Scientist: This site on a low molecular weight phosphatase family protein from an Elusimicrobiota bacterium mixes exposed hydrophobic side chains with charges and open backbone. A binder has to cover the greasy parts while giving partners to the polar groups it takes out of water.

The target is: MASILFVCDHNDCRSQIAEALCRKEAPISWLVASAGVEPTPQEDPRAVEVLRRHGMVVSFNKPKGFQDIPDVDWDFAVYLGTGQMPPLPEAGKVIQWPVESAQDSPLQRYDELFRDLTERVAGLLRFIEEFSTAA

The starting design, a 63-residue minibinder, is: RLRPVKLILNAKGKTDEEMENKFEKVKDYLIKQGYKEKDIGILFAEDSPKSIDTIEEVRKAIQ

This is the structural model for those sequences.
């Protein structure tokens, strides 16, 4: 079915939240992963906290780089960042979401990030499903 | 040969320790079945109809 990769700079927050939201909502047969351009050793604890408040636990998912994700041809790669898009794994369609880092921000900013990503992920999944059924 | 696997495990009613133990048990099982660690994706979720909980359910999901 579909394969979707979420990428942010460090894979400690933005891309992990997007991955979790997408895994929860997408068909179980779809492949969903995340990675960072420069992964940090540890998850962002405030990202873990906001996900937990919404019934998702990701504290066992360490930040990782491109060598630590499945080696597949991705249908979609999504860069979550406001700067110039970095080199990404090969994908059929590449999308940029201009989502700022919440690093060093109060938990309220992480709630805003979570809501933003909830809507963006829902829109992406709707787009993929509508495009598939429109064929 | 083995396709990457995505699993949603049940978080409802579990302590962090119980989830960590389940995570390690499921990961170890999948590695013994031949999966590479990078090809295993596990999310714990509350109230997901897709969630599973037992090694037998995992065995069925990868067949």
């Amino acid at each position: 079915m579909a394969s979707i990769l979420f990428v942010c700079d460090h894979n400690d927050c933005r891309s992990q939240i997007a991955e979790a939201l997408c895994r929860k909502e997408a068909p179980i047969s779809w492949l969903v992963a995340s990675a960072g351009v420069e992964p940090t050793p540890q998850e962002d604890p405030r990202a873990v906290e906001v996900l937990r408040r919404h019934g998702m636990v990701v504290s066992f998912n360490k930040p990782k780089g491109f060598q630590d994700i499945p080696d597949v041809d991705w249908d979609f790669a999504v860069y979550l960042g406001t700067g110039q898009m970095p080199p990404l794994p090969e994908a059929g369609k590449v999308i940029q979401w201009p989502v700022e880092s919440a690093q060093d921000s109060p938990l309220q900013r992480y709630d805003e990030l979570f809501r933003d990503l909830t809507e963006r992920v829902a829109g992406l999944l709707r787009f993929i499903e509508e495009f598939s059924t429109a064929a | 040969r083995l396709r990457p696997v995505k699993l949603i495990l049940n978080a409802k009613g579990k302590t962090d320790e119980e989830m960590e133990n389940k995570f390690e048990k499921v990961k170890d099982y999948l590695i013994k079945q031949g999966y590479k660690e990078k090809d295993i994706g596990i999310l714990f979720a509350e109230d997901s109809p897709k969630s599973i909980d037992t090694i037998e359910e995992v065995r069925k999901a990868i067949q």

How do they meet?

Colleague: All structures and binding effects here are computed, not measured. The binder's second strand hydrogen-bonds to the backbone of target G55 and V57, its first helix covers target F60, and its first strand lies against target R23 and I28. Each step mutates the parent, the best binder so far.

Scientist: Do E20D and F44K together cost us any binding?

Colleague: Yes, the predicted loss is large. Binder F44, on the second strand, pairs backbones with target V57 and rests against V57 and F60, while E20 in the helix also touches target F60. The variant has no reliable placement. Putting a charge on that hydrophobic patch is a plausible cause, though the mutations are not separated.

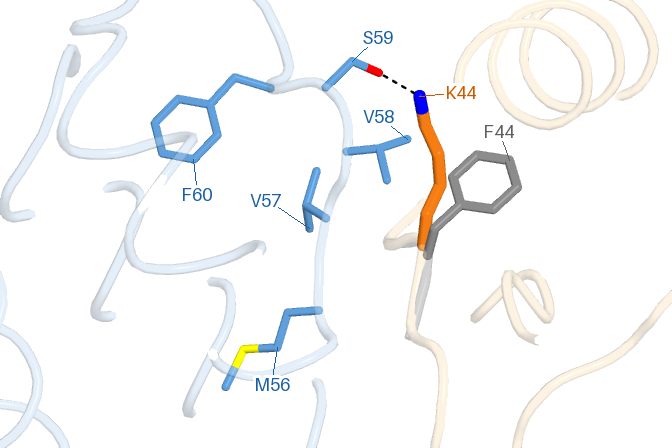
F44K near target V57 and F60, with the old side chain gray, the new one orange and target residues blue. Dashes in these pictures mark polar contacts in a single prediction; a bond that most other predictions lack is treated as absent in the text.

Scientist: Is K38E a neutral change for binding?

Colleague: No, it is predicted to be detrimental. This binder loop position lies against target D68 and I69 with either side chain. Reversing its charge probably turns attraction to the aspartate into repulsion.

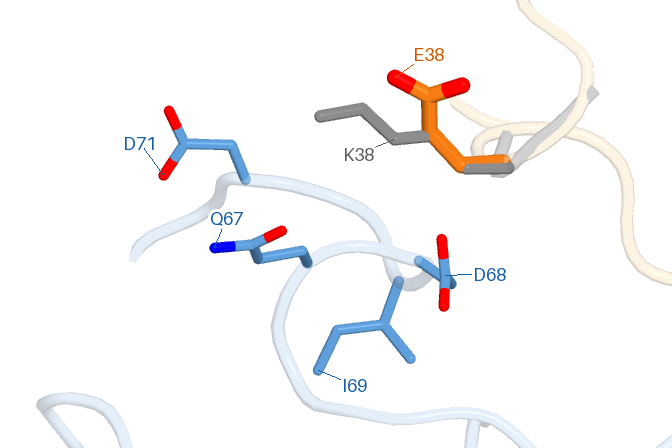
K38E beside target D68 and I69.

Scientist: Give me the expected outcome of I8T with D16Q.

Colleague: Binding is likely much impaired relative to the parent. Binder I8, on the first strand, touches target I28, and D16 in the helix forms a salt bridge with target R52. No dependable complex emerges. A smaller hydrophobic surface, the lost charge, or both could be responsible.

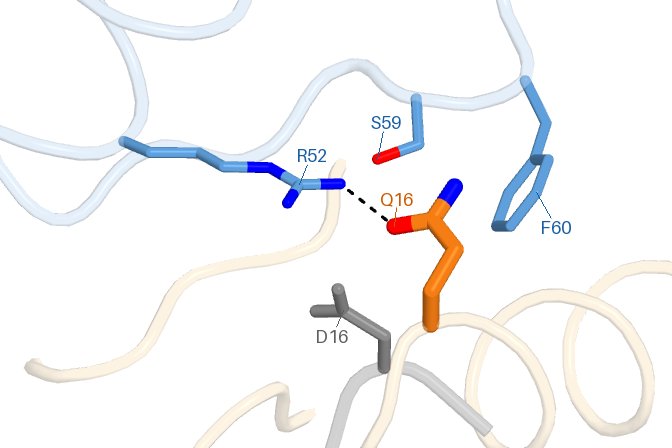
D16Q with target R52, S59 and F60.

Scientist: How does K38T with E46N compare with the parent in affinity?

Colleague: It falls far short in the prediction. Binder T38 still meets target D68 but loses I69, while loop residue N46 keeps the backbone hydrogen bond to target G55. Binder L43 also loses touch with target A20 and M56. Removing lysine's charge and reach may contribute, but neither mutation is isolated.

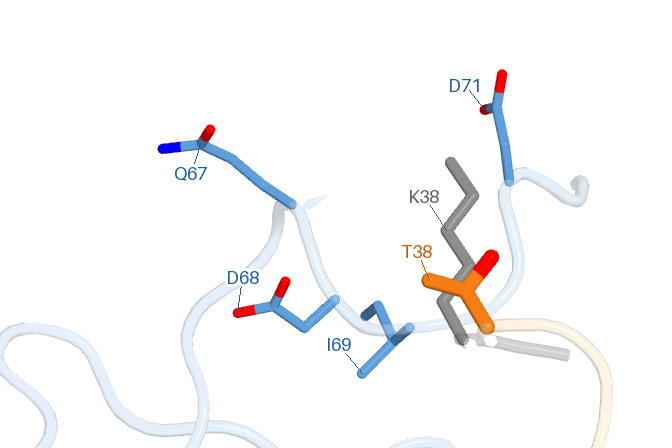
K38T beside target D68 and I69.

Scientist: What consequence do E20V and A45W have for binding?

Colleague: Modelled binding becomes much weaker. In the parent, E20 touches target F60, and A45 on the second strand only grazes target G55. The variant cannot be placed with confidence. Tryptophan may be too bulky, or valine may suit the helix poorly.

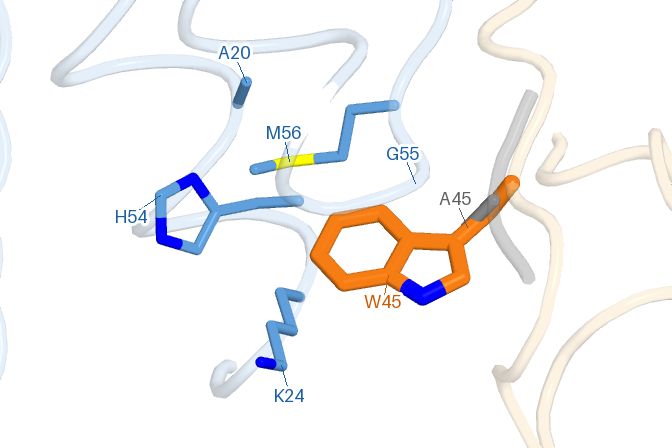
A45W near target K24, G55 and M56.

Scientist: Do we give up any binding with I8A and F23Y?

Colleague: Yes, a great deal, by prediction. Binder I8 contacts target I28, and F23 in the helix contacts target F60, but the variant's position is uncertain. Alanine removes hydrophobic surface and tyrosine adds a hydroxyl that needs a partner, so either could hurt.

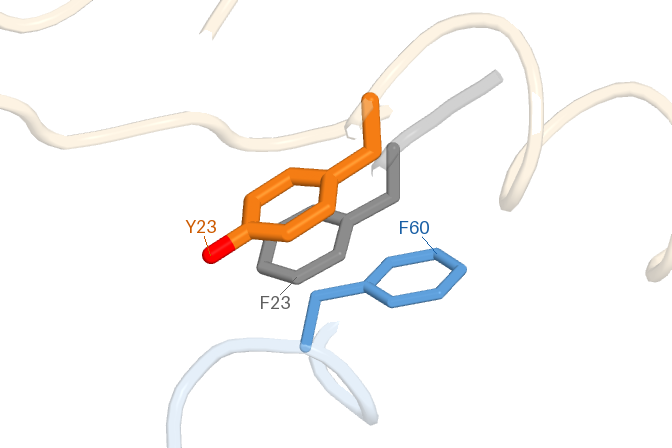
F23Y beside target F60.

Scientist: Is D16Y neutral?

Colleague: No, it is computed to be strongly detrimental, with no convincing bound arrangement. Tyrosine cannot reproduce aspartate's salt bridge to target R52. The earlier pair containing D16Q also removes that charge, which fits the idea that it matters.

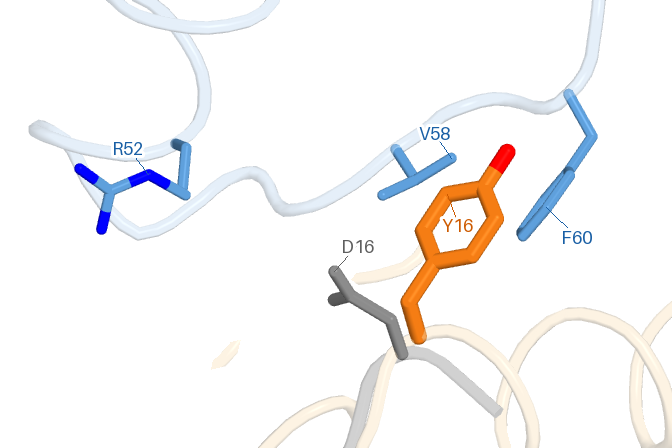
D16Y with target R52, V58 and F60.

Scientist: What should we expect from P4I relative to the parent?

Colleague: Binding is likely far worse. The proline, in a binder loop, nestles against target L31 and P70, whereas the variant yields no trustworthy contacts. Since isoleucine is also hydrophobic, I infer that proline's shape or backbone rigidity is what counts.

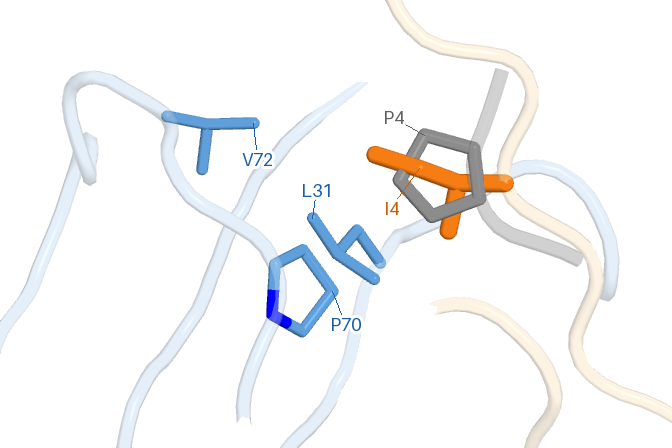
P4I among target L31, P70 and V72.

Scientist: I would like to know how F23E compares with the parent.

Colleague: Its predicted affinity falls short. The new glutamate still touches target F60 and adds hydrogen bonds to target S59 and the F60 backbone. Those bonds apparently do not repay the loss of an aromatic contact and the cost of drawing a carboxylate out of water. Binder L43 also loses target M56.

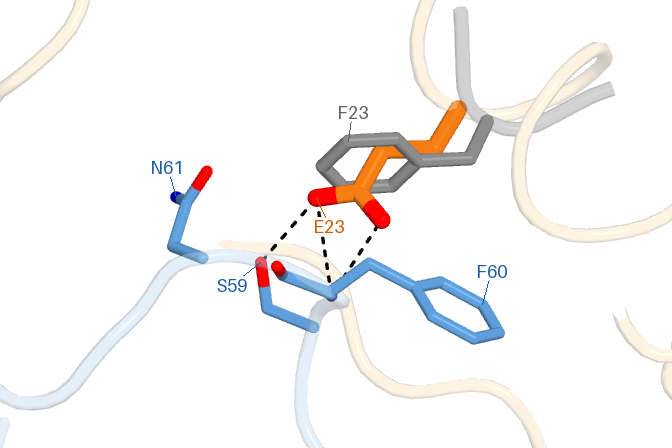
F23E beside target S59, F60 and N61.

Scientist: What do R1K and A45V do to binding?

Colleague: Predicted binding becomes stronger, and this variant becomes the parent. Binder position 1 has no steady target contact before or after. Where A45 only brushes target G55, V45 sits against target K24, although binder L43 loses target M56. A modest increase in hydrophobic bulk is the likelier explanation, but R1K cannot be excluded.

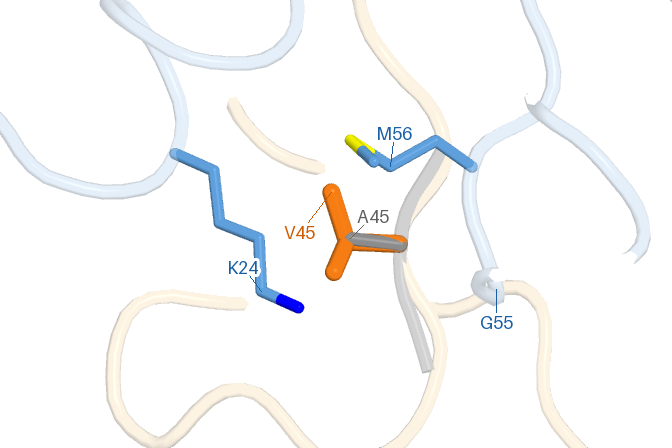
A45V with target K24, G55 and M56.

Scientist: Is there a binding cost to I8Y with L43Y?

Colleague: Yes, a large one is predicted. Binder I8 meets target I28, and L43 on the second strand fits against target A20 and R23. No reliable complex results. Either aromatic ring may crowd a space suited to an aliphatic side chain.

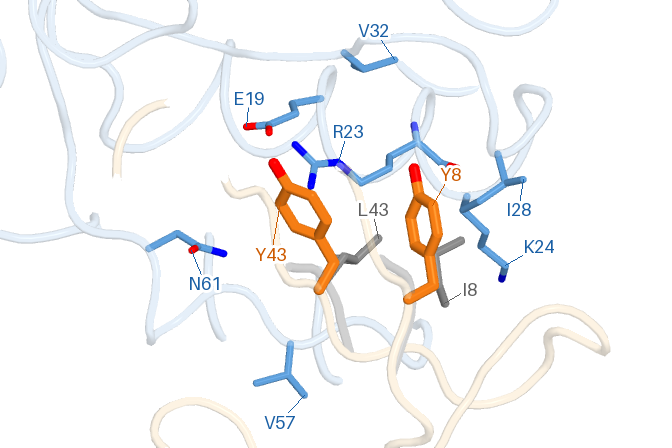
L43Y and I8Y laid onto the parent's pose, near target R23, K24 and I28.

Scientist: Does K38Y count as neutral?

Colleague: No, it is very detrimental in the model. Tyrosine touches target D68 and I69 just as lysine does. The missing positive charge may matter, but the contacts do not explain so large a drop.

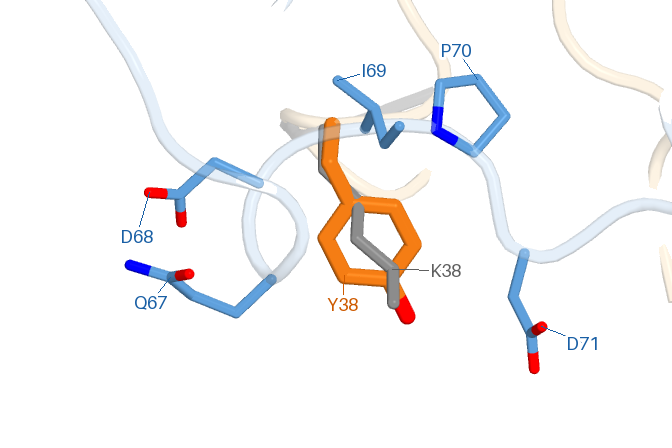
K38Y beside target D68, I69 and P70.

Scientist: State the expected result of K38H with L43I.

Colleague: Binding is likely to be greatly impaired. Binder H38 keeps target D68 but loses I69. Binder I43 keeps target R23 and trades A20 for V58. Histidine is shorter than lysine and mostly uncharged, and isoleucine branches closer to the backbone than leucine, so both could contribute.

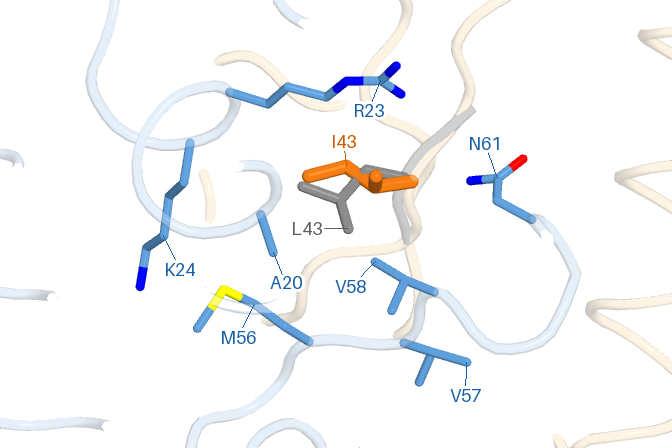
L43I among target A20, R23 and V58.

Scientist: How does L43V alone measure up to the parent?

Colleague: It falls far below it in predicted affinity. Valine retains target R23 but no longer reaches A20. As isoleucine loses that contact too, leucine's branched tip seems to be what fits against this target helix.

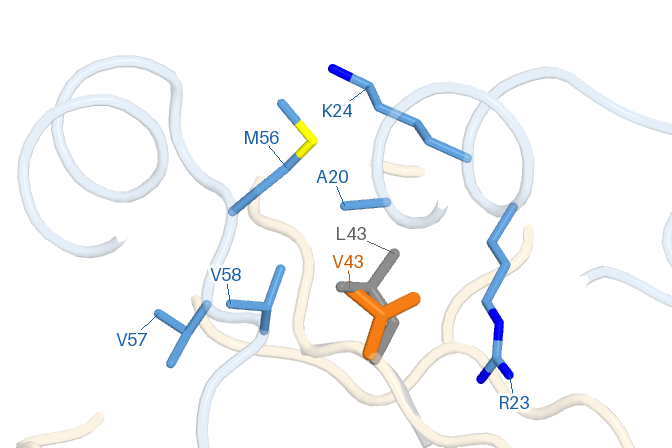
L43V among target A20, R23 and K24.

Scientist: What effect does K6Q have on binding?

Colleague: Computed binding becomes stronger, so the mutation is carried forward. In this parent, K6 on the first strand simply leans on target R23. Glutamine hydrogen-bonds to that arginine and to the backbone of target V32, and touches target L31. Binder K50 also shifts a hydrogen bond from the backbone of target E25 to that of R23. An amide can both donate and accept hydrogen bonds, which probably suits this spot better than a positive charge beside arginine.

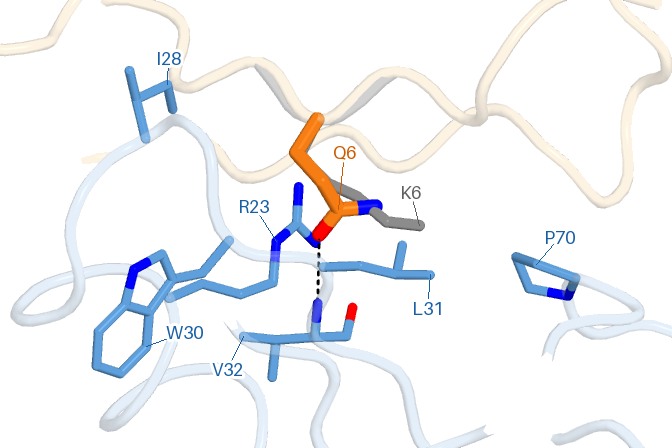
K6Q with target R23, L31 and V32.

Scientist: Does E46A cost us anything?

Colleague: No, predicted binding holds about level, and the parent stays as it is. Alanine preserves both the contact and the backbone hydrogen bond with target G55, suggesting that the glutamate's carboxylate adds little.

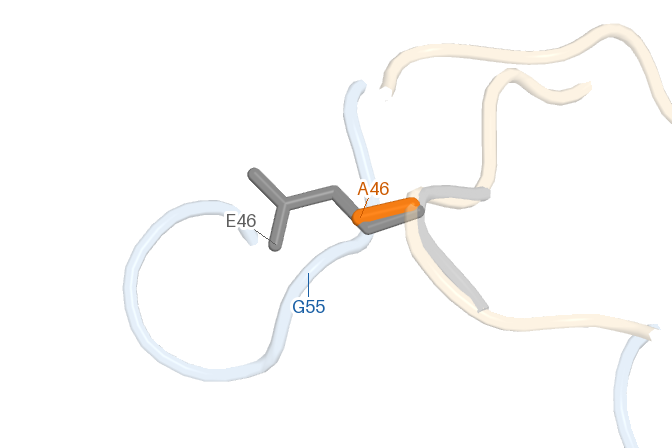
E46A beside target G55.

Scientist: Are K38S and I42K neutral together?

Colleague: No, they are predicted to be highly detrimental. Binder K38 lies against target D68 and I69, and I42 on the second strand bonds through its backbone to target N61. The variant has no well-defined docking. Serine lacks lysine's charge and length, and a lysine at binder position 42 might disturb the strand, but their shares are unknown.

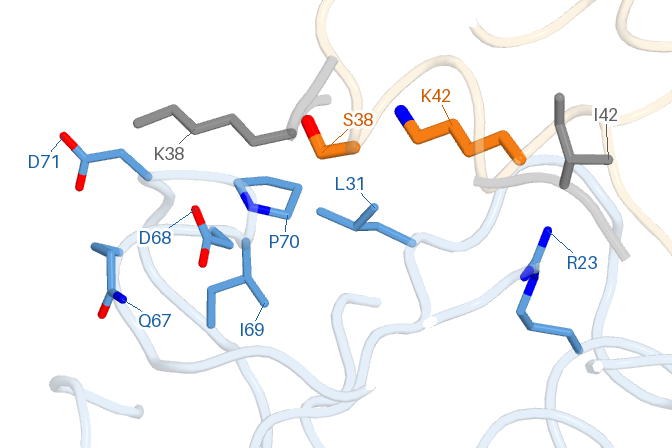
K38S and I42K laid onto the parent's pose, near target R23, D68 and I69.

Scientist: What is the expected outcome of E20Y with G41N?

Colleague: Binding is likely impaired. Binder Y20 touches target F60, as glutamate does. On the second strand, N41 keeps glycine's backbone bond to target R23, rests against that residue, and adds hydrogen bonds to target E19, R23 and the V32 backbone. However, binder Q6 loses its bond to target R23 while gaining one to the W30 backbone, and binder R3 leaves target M1. Asparagine may compete with Q6 for the arginine, though E20Y could also be responsible.

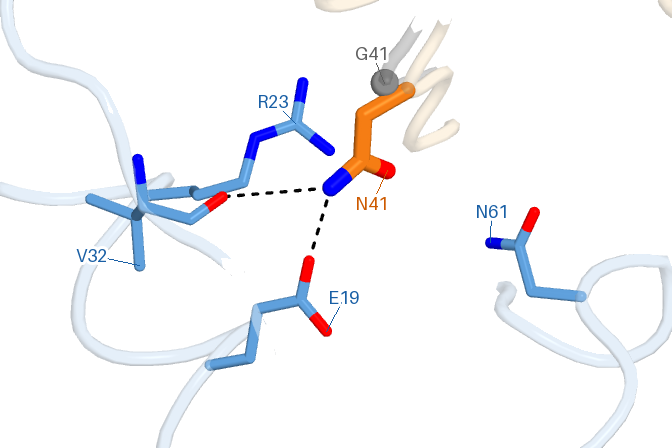
G41N with target E19, R23 and V32.

Scientist: Which design comes out best overall?

Colleague: The one carrying R1K, K6Q and A45V, which is predicted to bind far better than the start, with a confidently modelled interface.

Its sequence is: KLRPVQLILNAKGKTDEEMENKFEKVKDYLIKQGYKEKDIGILFVEDSPKSIDTIEEVRKAIQ

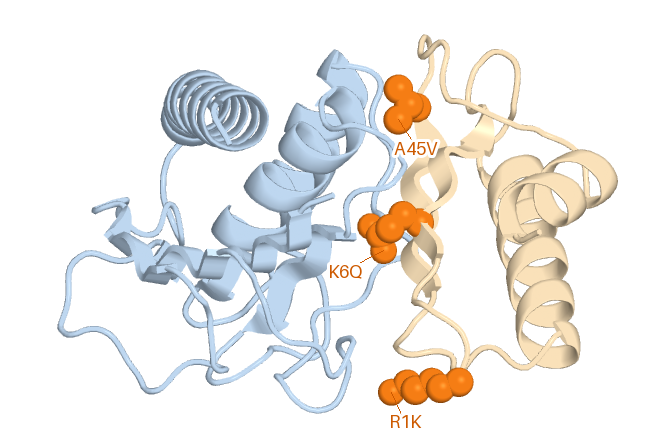
The whole final complex, with the target pale blue, the binder pale orange and side chains that differ from the start as orange spheres.

Scientist: So what does this target want from a binder?

Colleague: The predictions favor backbone pairing with target G55 and V57, supported by closely fitting hydrophobic side chains. On the binder, that means leucine at 43 against target A20 and R23, phenylalanine at 23 against target F60, and proline at 4 against target L31 and P70. Binder F44, V45 and I8 also appear suitable, though the evidence comes from paired mutations.

Among polar residues, they favor binder D16 opposite target R52, binder K38 beside target D68, and a neutral amide at binder position 6 linking target R23 and V32. Binder position 46 tolerates alanine, apparently because its backbone does the work.

They argue against removing those complementary charges, shortening binder L43, or putting charges in place of the phenylalanines around target F60. Extra hydrogen bonds alone do not ensure better predicted binding, especially when they come at the expense of an existing interaction.